Mutational analysis of an antibody Fv against urease subunit gamma

Target, urease subunit gamma from Pseudomonadota: MQLTPREFDKLLVYAMADVALKRKAKGLKLNYPEAVAVISAVALDGARAGKTIEEVTQDASAALTKADVMEGVADLIPMVQIEAVFTDGSRLVTVHTPIQ

Starting Fv: VH: QITLKESGPTLVKPTQTLTLTCTVSGFSISGTTLHWIRQPPGKALEWLGVIVFGIIWLYNAAFMSRLTITKDNSKNQVVLTMNNMDPVDTATYYCARQSPDHGAFDYWGQGTLVTVSS VL: DIQMTQSPSSLSASVGDRVTITCKASQDIDDYLAWYQQKPGKAPKLLIYDADSLETGVPDRFSGSGYGTDFTFTISSLQPEDIATYFCQQYINYHRTFGQGTKLEIK

Backbone model:
């Protein structure tokens, strides 16, 4: 299977996020990389669905709460940035304090 | 084979902006996770930030207000930009690859000493 | 941040001695711990990953053990070329943190 570099990068994020969401559905708390993957996947998926960067940023900010993650994880993620493809091209989604 | 090399100025004045380039060979920055780390003289290594899989950026909170990491896939380069340099920022700066197999840093650049002084 | 505390900060030993360095994490990091060797003026070199796995090309006199919060690094028979600073690193998080290092000297 031949993927473009950008397609490959997104696949890695989506795969990790899928595993993390299955853990969350079982009531397990997410660790640091799982939380990052979920937040990022929400942004990537929203951009592909045709949402605006403002909508995507809001969705990613609402993806996880402190109750969803292991102790200390929220404080380790003061900001995350994701390169996402929107209908008008690639843009950098910045999510400040994504876990509250 | 696999190499990482930091390049940029070795002397910067206080308040100036530092720009360092990590040039990567032997693997693509796409799909890889690359970190920037620094080591002040005689002190412990200090993590600055990372590009995860080439599309997610994370920064150390202590530096994020003045630190930017960018990339150029066509040149296979990752660039560190740090604003408002201070003498306490004097350190050797490294880029390092996170091993895809285990996650530790399997390859490091040689590092570049950046001195911040008037 | 996950704080990594190494002991001792410096160590002097004779060629052929068994050397032991410890590293303690402020919280459970499973086995996501690496040990590095850093010689003066050089970049760090990975010796041990996953707490006890030897990196390719590293002599087998180097070893590691531990799980959770307490980790040990051992040189079974010290050689003259082992003069360096050794430090641990947790990698359970992208925000890496490092031990302060142990400076090893030969008597």
């Amino acid at each position: 299977m031949q993927l473009t570099p950008r397609e490959f990068d997104k696949l890695l994020v989506y795969a990790m996020a899928d595993v993390a969401l299955k853990r969350k559905a079982k009531g397990l708390k997410l660790n640091y990389p799982e939380a990052v993957a979920v937040i990022s996947a929400v942004a990537l998926d929203g951009a592909r669905a045709g949402k605006t960067i403002e909508e995507v940023t809001q969705d990613a900010s609402a993806a996880l709460t402190k109750a969803d993650v292991m102790e200390g994880v929220a404080d380790l993620i003061p900001m995350v940035q994701i390169e996402a493809v929107f209908t008008d091209g690639s843009r950098l989604v910045t999510v400040h304090t994504p876990i509250q | 084979q696999i190499t990482l090399k930091e390049s940029g100025p070795t002397l910067v004045k206080p308040t100036q902006t530092l720009t360092l380039t990590c040039t990567v060979s032997g693997f693509s920055i796409s799909g890889t996770t690359l970190h920037w780390i620094r080591q002040p003289p005689g002190k412990a290594l200090e993590w600055l930030g990372v590009i995860v899989f080439g599309i997610i950026w994370l920064y150390n909170a202590a530096f994020m207000s003045r630190l930017t990491i960018t990339k150029d896939n066509s040149k296979n380069q990752v660039v560190l930009t740090m604003n408002n340099m201070d003498p306490v920022d004097t350190a050797t700066y490294y880029c390092a690859r996170q091993s895809p197999d285990h996650g530790a840093f399997d390859y490091w650049g040689q590092g570049t000493l950046v001195t911040v002084s008037s | 941040d996950i704080q990594m505390t190494q002991s001792p900060s410096s160590l002097s030993a004779s060629v052929g001695d068994r050397v032991t360095i410890t590293c303690k994490a402020s919280q459970d990091i499973d086995d996501y711990l690496a040990w590095y060797q850093q010689k003066p003026g050089k970049a760090p070199k990975l010796l041990i990953y996953d707490a006890d796995s030897l990196e390719t090309g590293v002599p087998d006199r180097f070893s590691g053990s531990g799980y959770g919060t307490d980790f040990t690094f051992t040189i079974s028979s010290l050689q003259p070329e082992d003069i360096a600073t050794y430090f641990c690193q947790q990698y359970i998080n992208y925000h890496r943190t490092f031990g302060q290092g142990t400076k090893l000297e030969i008597k």

Binder residues carry the prefix H: (heavy chain) or L: (light chain) and are numbered sequentially along each chain; target residues have no prefix. All structures and mutational effects were computed, and none was measured in an experiment.

The site comprised a helical surface and an adjoining strand region. In the starting model, CDR-H2 ran alongside a target strand, with backbone hydrogen bonds from H:I55 to E83 and from H:W57 to Q81. Its side chains covered nonpolar helix residues, including L12, V13, M16 and V36. CDR-H1 met P5 and D9, framework residue H:K71 formed a salt bridge with E83, and CDR-L3 lay against Y32, P33 and L76. Each step was built on and compared with the best design so far, termed the reference.

1. The double mutation H:S30->Y/H:G31->I altered CDR-H1, where H:S30 had hydrogen-bonded to D9 and the P5 backbone, and the H:G31 backbone had bonded to D9. Predicted affinity was much lower, and the starting design remained the reference. The variant could not be placed on the target with confidence. Bulky side chains may have disrupted a close polar contact, although the effects of the two mutations were not separated.

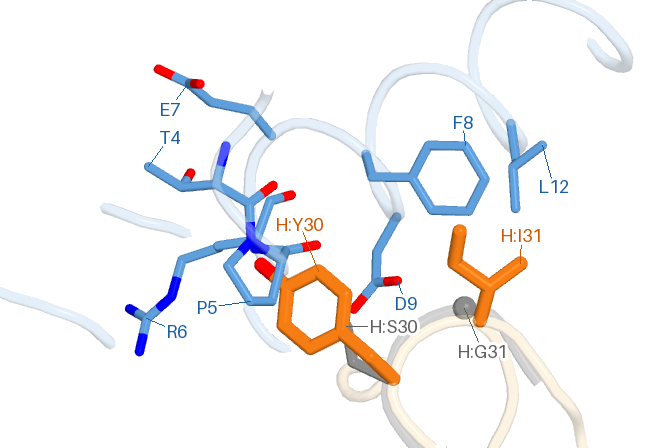
H:S30->Y/H:G31->I overlaid on the earlier pose near P5, R6 and D9, with old side chains in gray, new ones in orange and target residues in blue. Each close-up shows one of several predicted models, with close polar atoms joined by dashes; a bond that most other predictions lack is treated as absent in the text.

2. H:I55->S replaced an isoleucine that rested against D9, K10 and V13 while its backbone paired with E83. The mutation was expected to reduce affinity sharply and was not retained. No reliable binding geometry emerged. Serine can make the same backbone bond, so the loss probably reflected the missing nonpolar side chain, which may have anchored the loop against the helix.

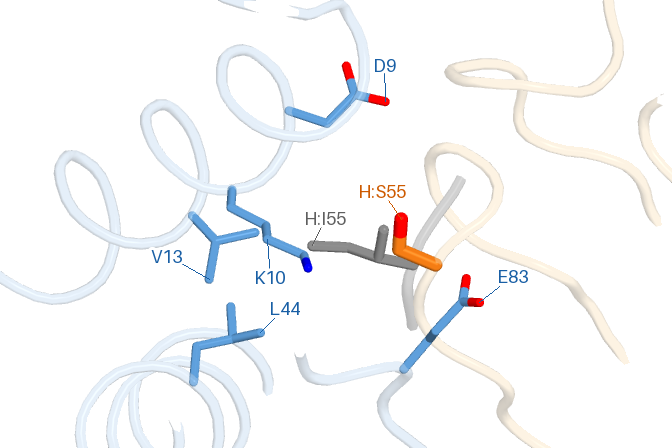
H:I55->S with D9, K10, V13, L44 and E83.

3. In H:G54->Y/H:I55->Y, the same isoleucine was changed together with its neighbour, a glycine that only grazed D9 and E83. The pair had far lower predicted affinity than the reference and was discarded. Its pose was too uncertain for contacts to be assigned. Adjacent aromatic rings may have crowded the space between helix and strand, but neither tyrosine could be blamed individually.

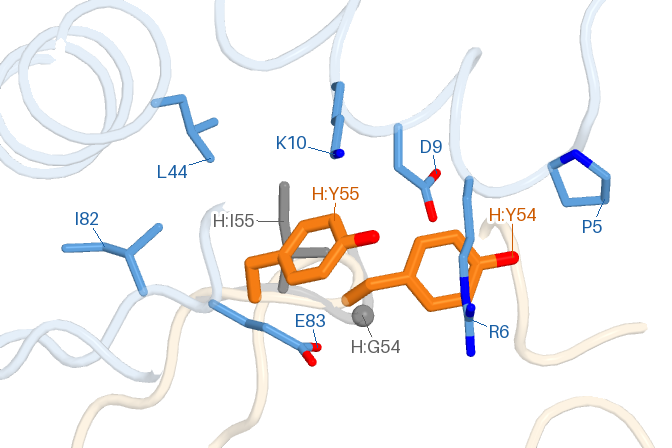
H:G54->Y/H:I55->Y with target residues including D9, K10, L44 and E83.

4. H:W57->F changed a tryptophan that lay over Q81, E83 and L92 and shared a backbone hydrogen bond with Q81. Predicted affinity was higher, and this variant became the reference. H:F57 kept the backbone bond and the contacts with Q81 and L92, but no longer rested on E83. Elsewhere, H:I55 reached L44 and H:Y59 formed a hydrogen bond to Q81. The smaller ring may have let the loop settle more favourably while still covering the strand surface.

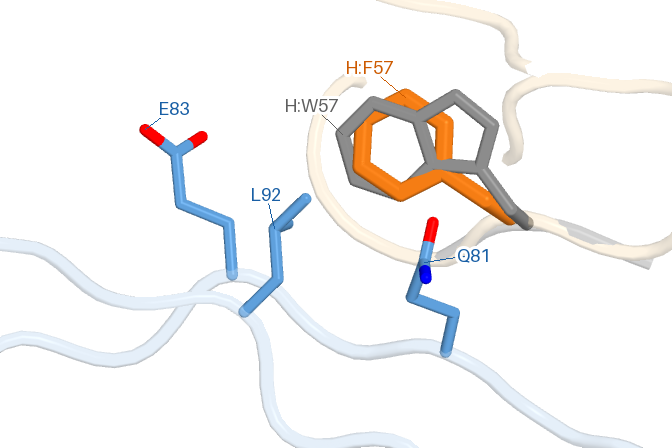
H:W57->F beside Q81, E83 and L92.

5. The new phenylalanine, in contact with Q81 and L92, was then replaced in H:F57->T. A large reduction in affinity was predicted, so H:F57 stayed. The model gave no dependable placement for this variant. Threonine generally suits strands, but it was probably too short to cover L92. Together with step 4, this suggested a preference for an aromatic ring of moderate size.

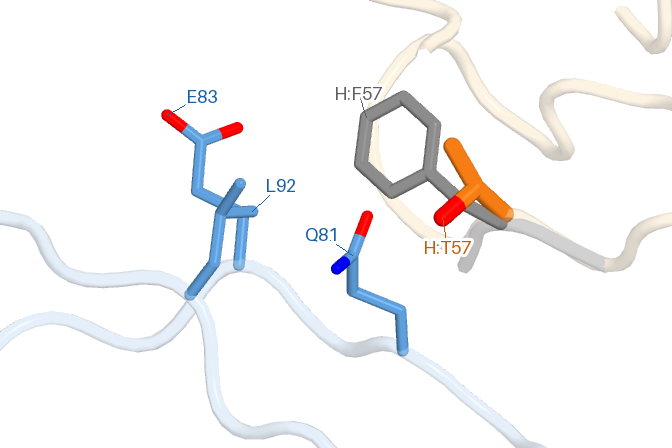
H:F57->T superimposed on the earlier pose, with Q81, E83 and L92.

6. H:S30->D introduced a negative charge at a serine that touched P5 and hydrogen-bonded to its backbone and to D9. This was expected to reduce affinity, and the reference was kept. H:D30 formed a salt bridge with R6, but lost the serine's hydrogen bonds and sat near the similarly charged D9. H:I55 also lost contact with K10, V13 and L44, and H:K71 came close to the positive R6. These costs apparently outweighed the salt bridge and new contacts from H:F53 to D9 and H:A61 to P78.

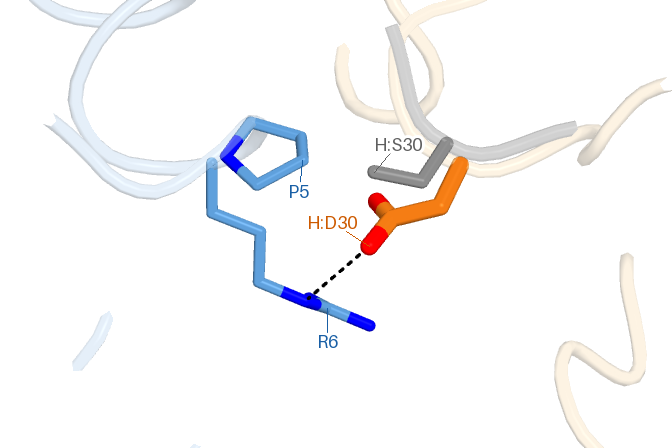
H:S30->D near P5 and R6, with the earlier binder overlaid on the new pose.

7. H:F53->A removed a ring that lay against L12 and M16. The variant's predicted affinity was lower, and it was not carried forward. Alanine made only marginal contact with D9 and did not reach L12 or M16. The likely cause was that this hydrophobic patch on the helix was left uncovered.

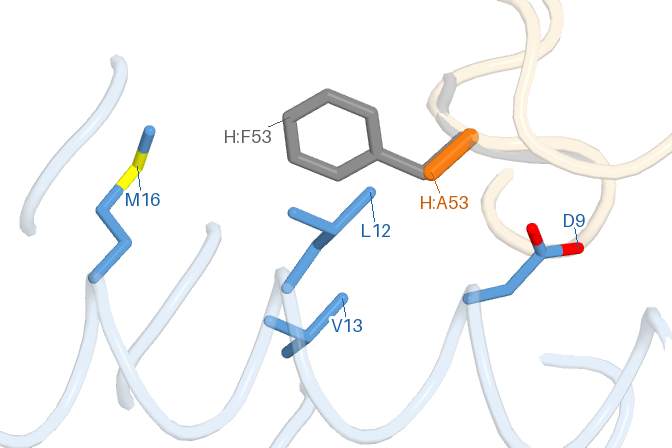
H:F53->A facing D9, L12, V13 and M16.

8. The single mutation H:G31->N added a side chain to the glycine whose backbone bonded to D9. Affinity was predicted to be much lower, and glycine was retained. The complex could not be modelled with confidence. As with the isoleucine in step 1, there may have been too little room, or the loop may have needed a backbone conformation that glycine adopts most easily.

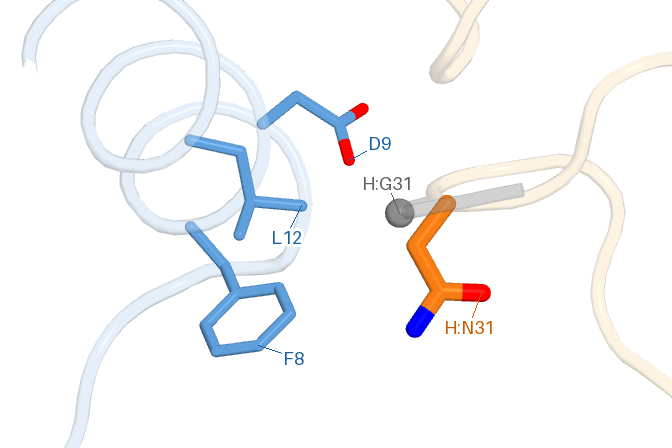
H:G31->N next to F8, D9 and L12.

9. H:S30->D/H:Q98->D again replaced the serine bonded to P5 and D9, this time along with a CDR-H3 glutamine that had no consistent target contact. The combination was expected to reduce affinity and was set aside. H:D30 again paired with R6 at the cost of the serine's hydrogen bonds, while H:D98 did not engage the target. H:I55 lost V13 and L44, and L:Y94 lost P33. The resemblance to step 6 suggested that H:D30 was the main liability.

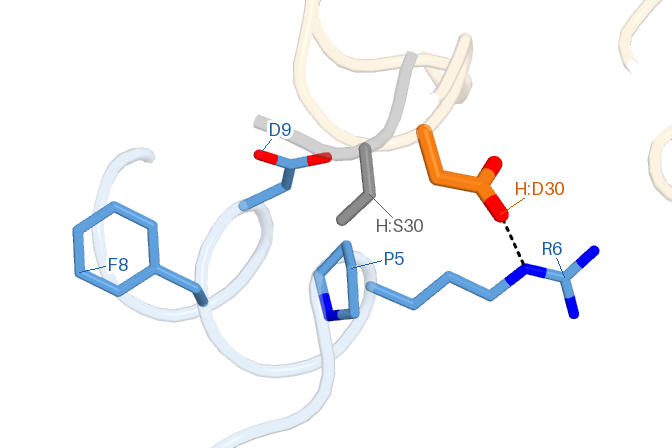
H:S30->D with P5, R6, F8 and D9.

10. H:F105->I exchanged a CDR-H3 phenylalanine that made no persistent contact with the target. Predicted affinity was essentially unchanged, and the reference stood. Isoleucine likewise formed no lasting contact, consistent with a position outside the interface that accepted either hydrophobic residue.

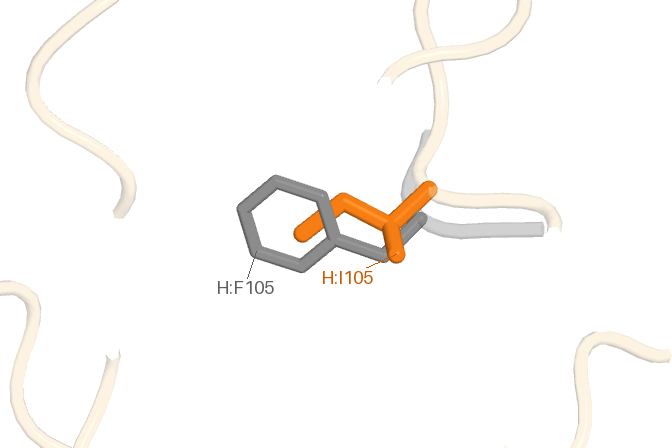
H:F105->I, with no target residue near enough to be drawn.

11. H:F105->I/L:Y91->H combined that mutation with one in CDR-L3, at a tyrosine that also lacked stable target contact. The pair was expected to enhance affinity, and both mutations entered the reference alongside H:F57. Neither new residue engaged the target, so the contacts did not explain the gain. Because H:F105->I alone had been neutral, the benefit presumably came from L:H91, by itself or together with H:I105.

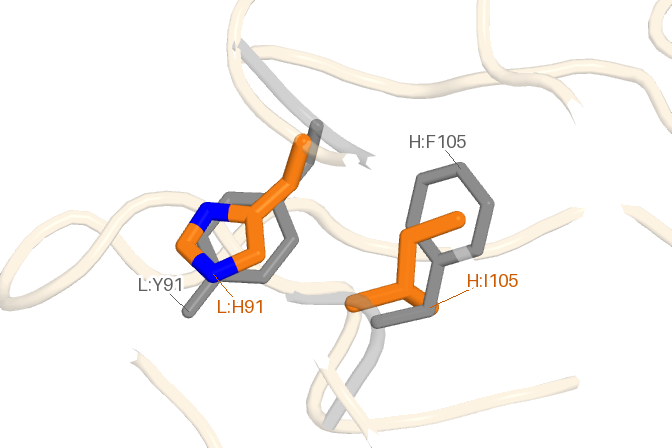
H:F105->I/L:Y91->H, with no target residue within drawing range.

12. H:S30->T/H:I55->S changed the serine bonded to P5 and D9 and the isoleucine that now contacted D9, V13 and L44. Predicted affinity fell far below that of the reference, and neither mutation was kept. H:T30 touched P5 without the serine's hydrogen bonds. H:S55 preserved the backbone bond to E83 but lost the side-chain packing, and H:I56 lost V36. Given step 2, H:S55 could have accounted for the decline, suggesting that backbone pairing was not sufficient here. The effect of threonine was not isolated.

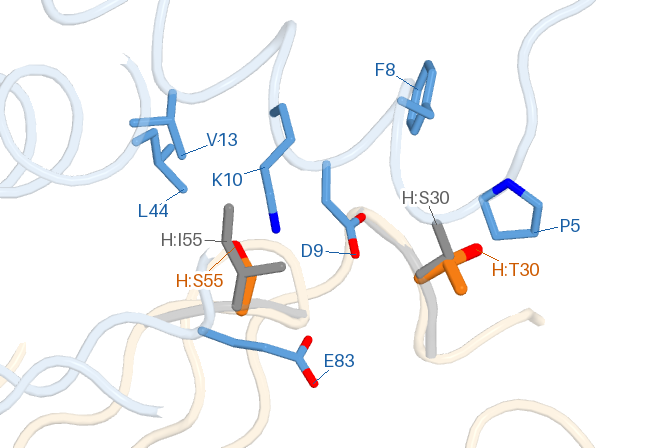
H:S30->T/H:I55->S with target residues including P5, D9, V13, L44 and E83.

13. L:Y94->W enlarged an aromatic residue that sat against Y32 and P33. No appreciable change in affinity was predicted, and tyrosine remained. Tryptophan kept those contacts and extended to M16 and V36, while H:A61 gained P78 and H:I55 lost L44. The gains and the loss may have offset each other, or the added contacts may simply have contributed little.

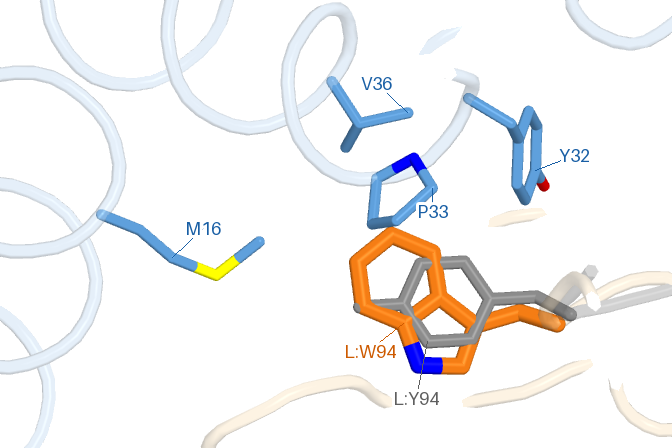
L:Y94->W among M16, Y32, P33 and V36.

14. H:G54->E placed an acidic side chain at the CDR-H2 glycine that had only brushed D9 and E83. Predicted affinity was much higher, making this variant the new reference. H:E54 lay against D9 despite their like charges. H:F53 also gained contact with D9 and H:N73 with P5, while H:K71 approached R6. Contacts from H:I56 to V13, H:L58 to V80 and L:Y94 to P33 were lost. Closer packing around P5 and D9 may have helped, but the contacts did not readily explain so large a gain, given the unfavourable charge pairings.

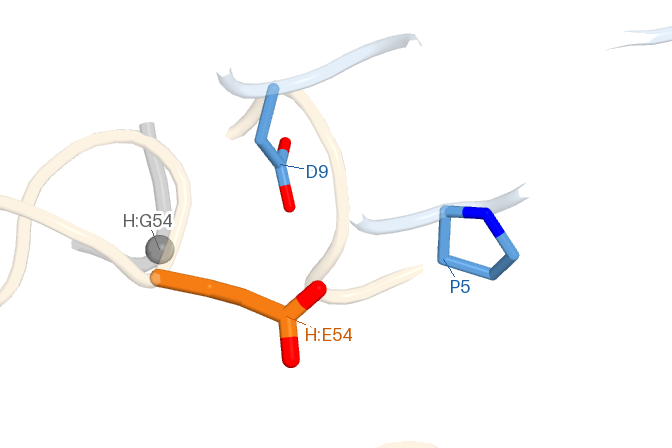
H:G54->E near P5 and D9.

15. H:L58->W replaced a leucine that by now made only glancing contact with Y32, M79 and V80. The mutation was expected to reduce affinity greatly and was rejected. No trustworthy pose was obtained. The light contacts of leucine evidently did not imply spare room, and the large indole may have disturbed the neighbouring strand pairing.

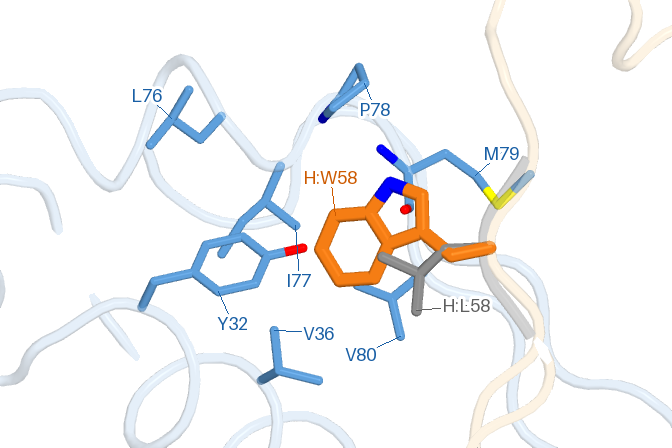
H:L58->W overlaid on the earlier pose, with target residues including Y32, V36, M79 and V80.

16. H:F53->L substituted an aliphatic side chain for the ring that contacted D9, L12 and M16. The result was a much lower predicted affinity, and the reference was unchanged. Leucine retained D9 and L12 and touched V13, as did H:I56, but it did not reach M16. Alanine had also lost M16 in step 7, which suggested that the reach or flat shape of phenylalanine mattered beyond hydrophobicity alone. The contacts did not explain the larger penalty for leucine, and the two steps had different references.

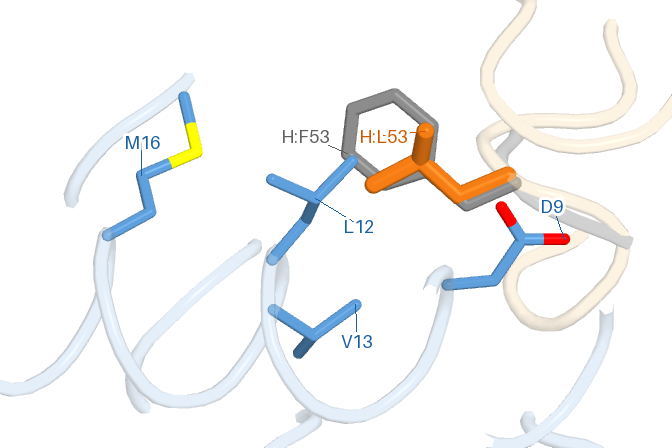
H:F53->L facing D9, L12, V13 and M16.

The best design overall was that of step 14, carrying H:G54->E/H:W57->F/H:F105->I/L:Y91->H. Its predicted affinity was much higher than that of the starting Fv, and its interface was modelled with confidence.

Final Fv: VH: QITLKESGPTLVKPTQTLTLTCTVSGFSISGTTLHWIRQPPGKALEWLGVIVFEIIFLYNAAFMSRLTITKDNSKNQVVLTMNNMDPVDTATYYCARQSPDHGAIDYWGQGTLVTVSS VL: DIQMTQSPSSLSASVGDRVTITCKASQDIDDYLAWYQQKPGKAPKLLIYDADSLETGVPDRFSGSGYGTDFTFTISSLQPEDIATYFCQQHINYHRTFGQGTKLEIK

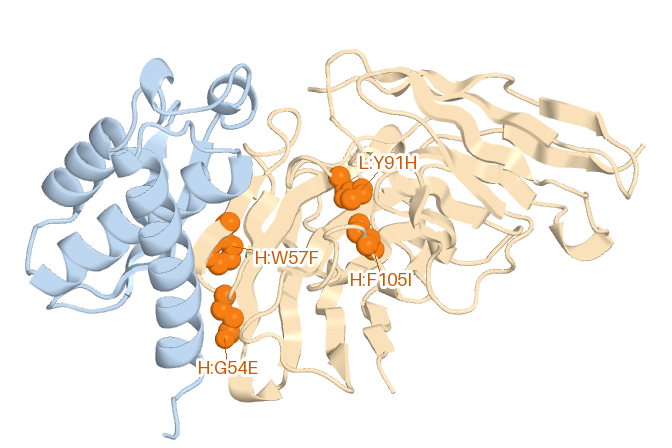
The whole final complex, with the target in pale blue, the binder in pale orange and the side chains that differ from the start as orange spheres.

Taken together, the predictions favoured a binder that paired its CDR-H2 backbone with Q81 and E83 and covered the adjacent surface with well-fitted nonpolar side chains. These were phenylalanine at H:53 for L12 and M16, isoleucine at H:55 for D9, K10 and L44, and phenylalanine in preference to tryptophan or threonine at H:57 for L92. Glutamate was strongly favoured over glycine at H:54, for uncertain reasons. In CDR-H1, the small residues H:S30 and H:G31 were preferred, supplying hydrogen bonds around P5 and D9. Tyrosine and tryptophan served about equally against Y32 at L:94, and H:I105 with L:H91 helped without steady target contact.

The predictions disfavoured smaller or non-aromatic replacements for H:F53 and H:F57, serine at H:55, aspartate at H:30, larger residues at H:31, paired tyrosines at H:54 and H:55, and tryptophan at H:58. A new salt bridge or a broader contact surface did not by itself raise predicted affinity.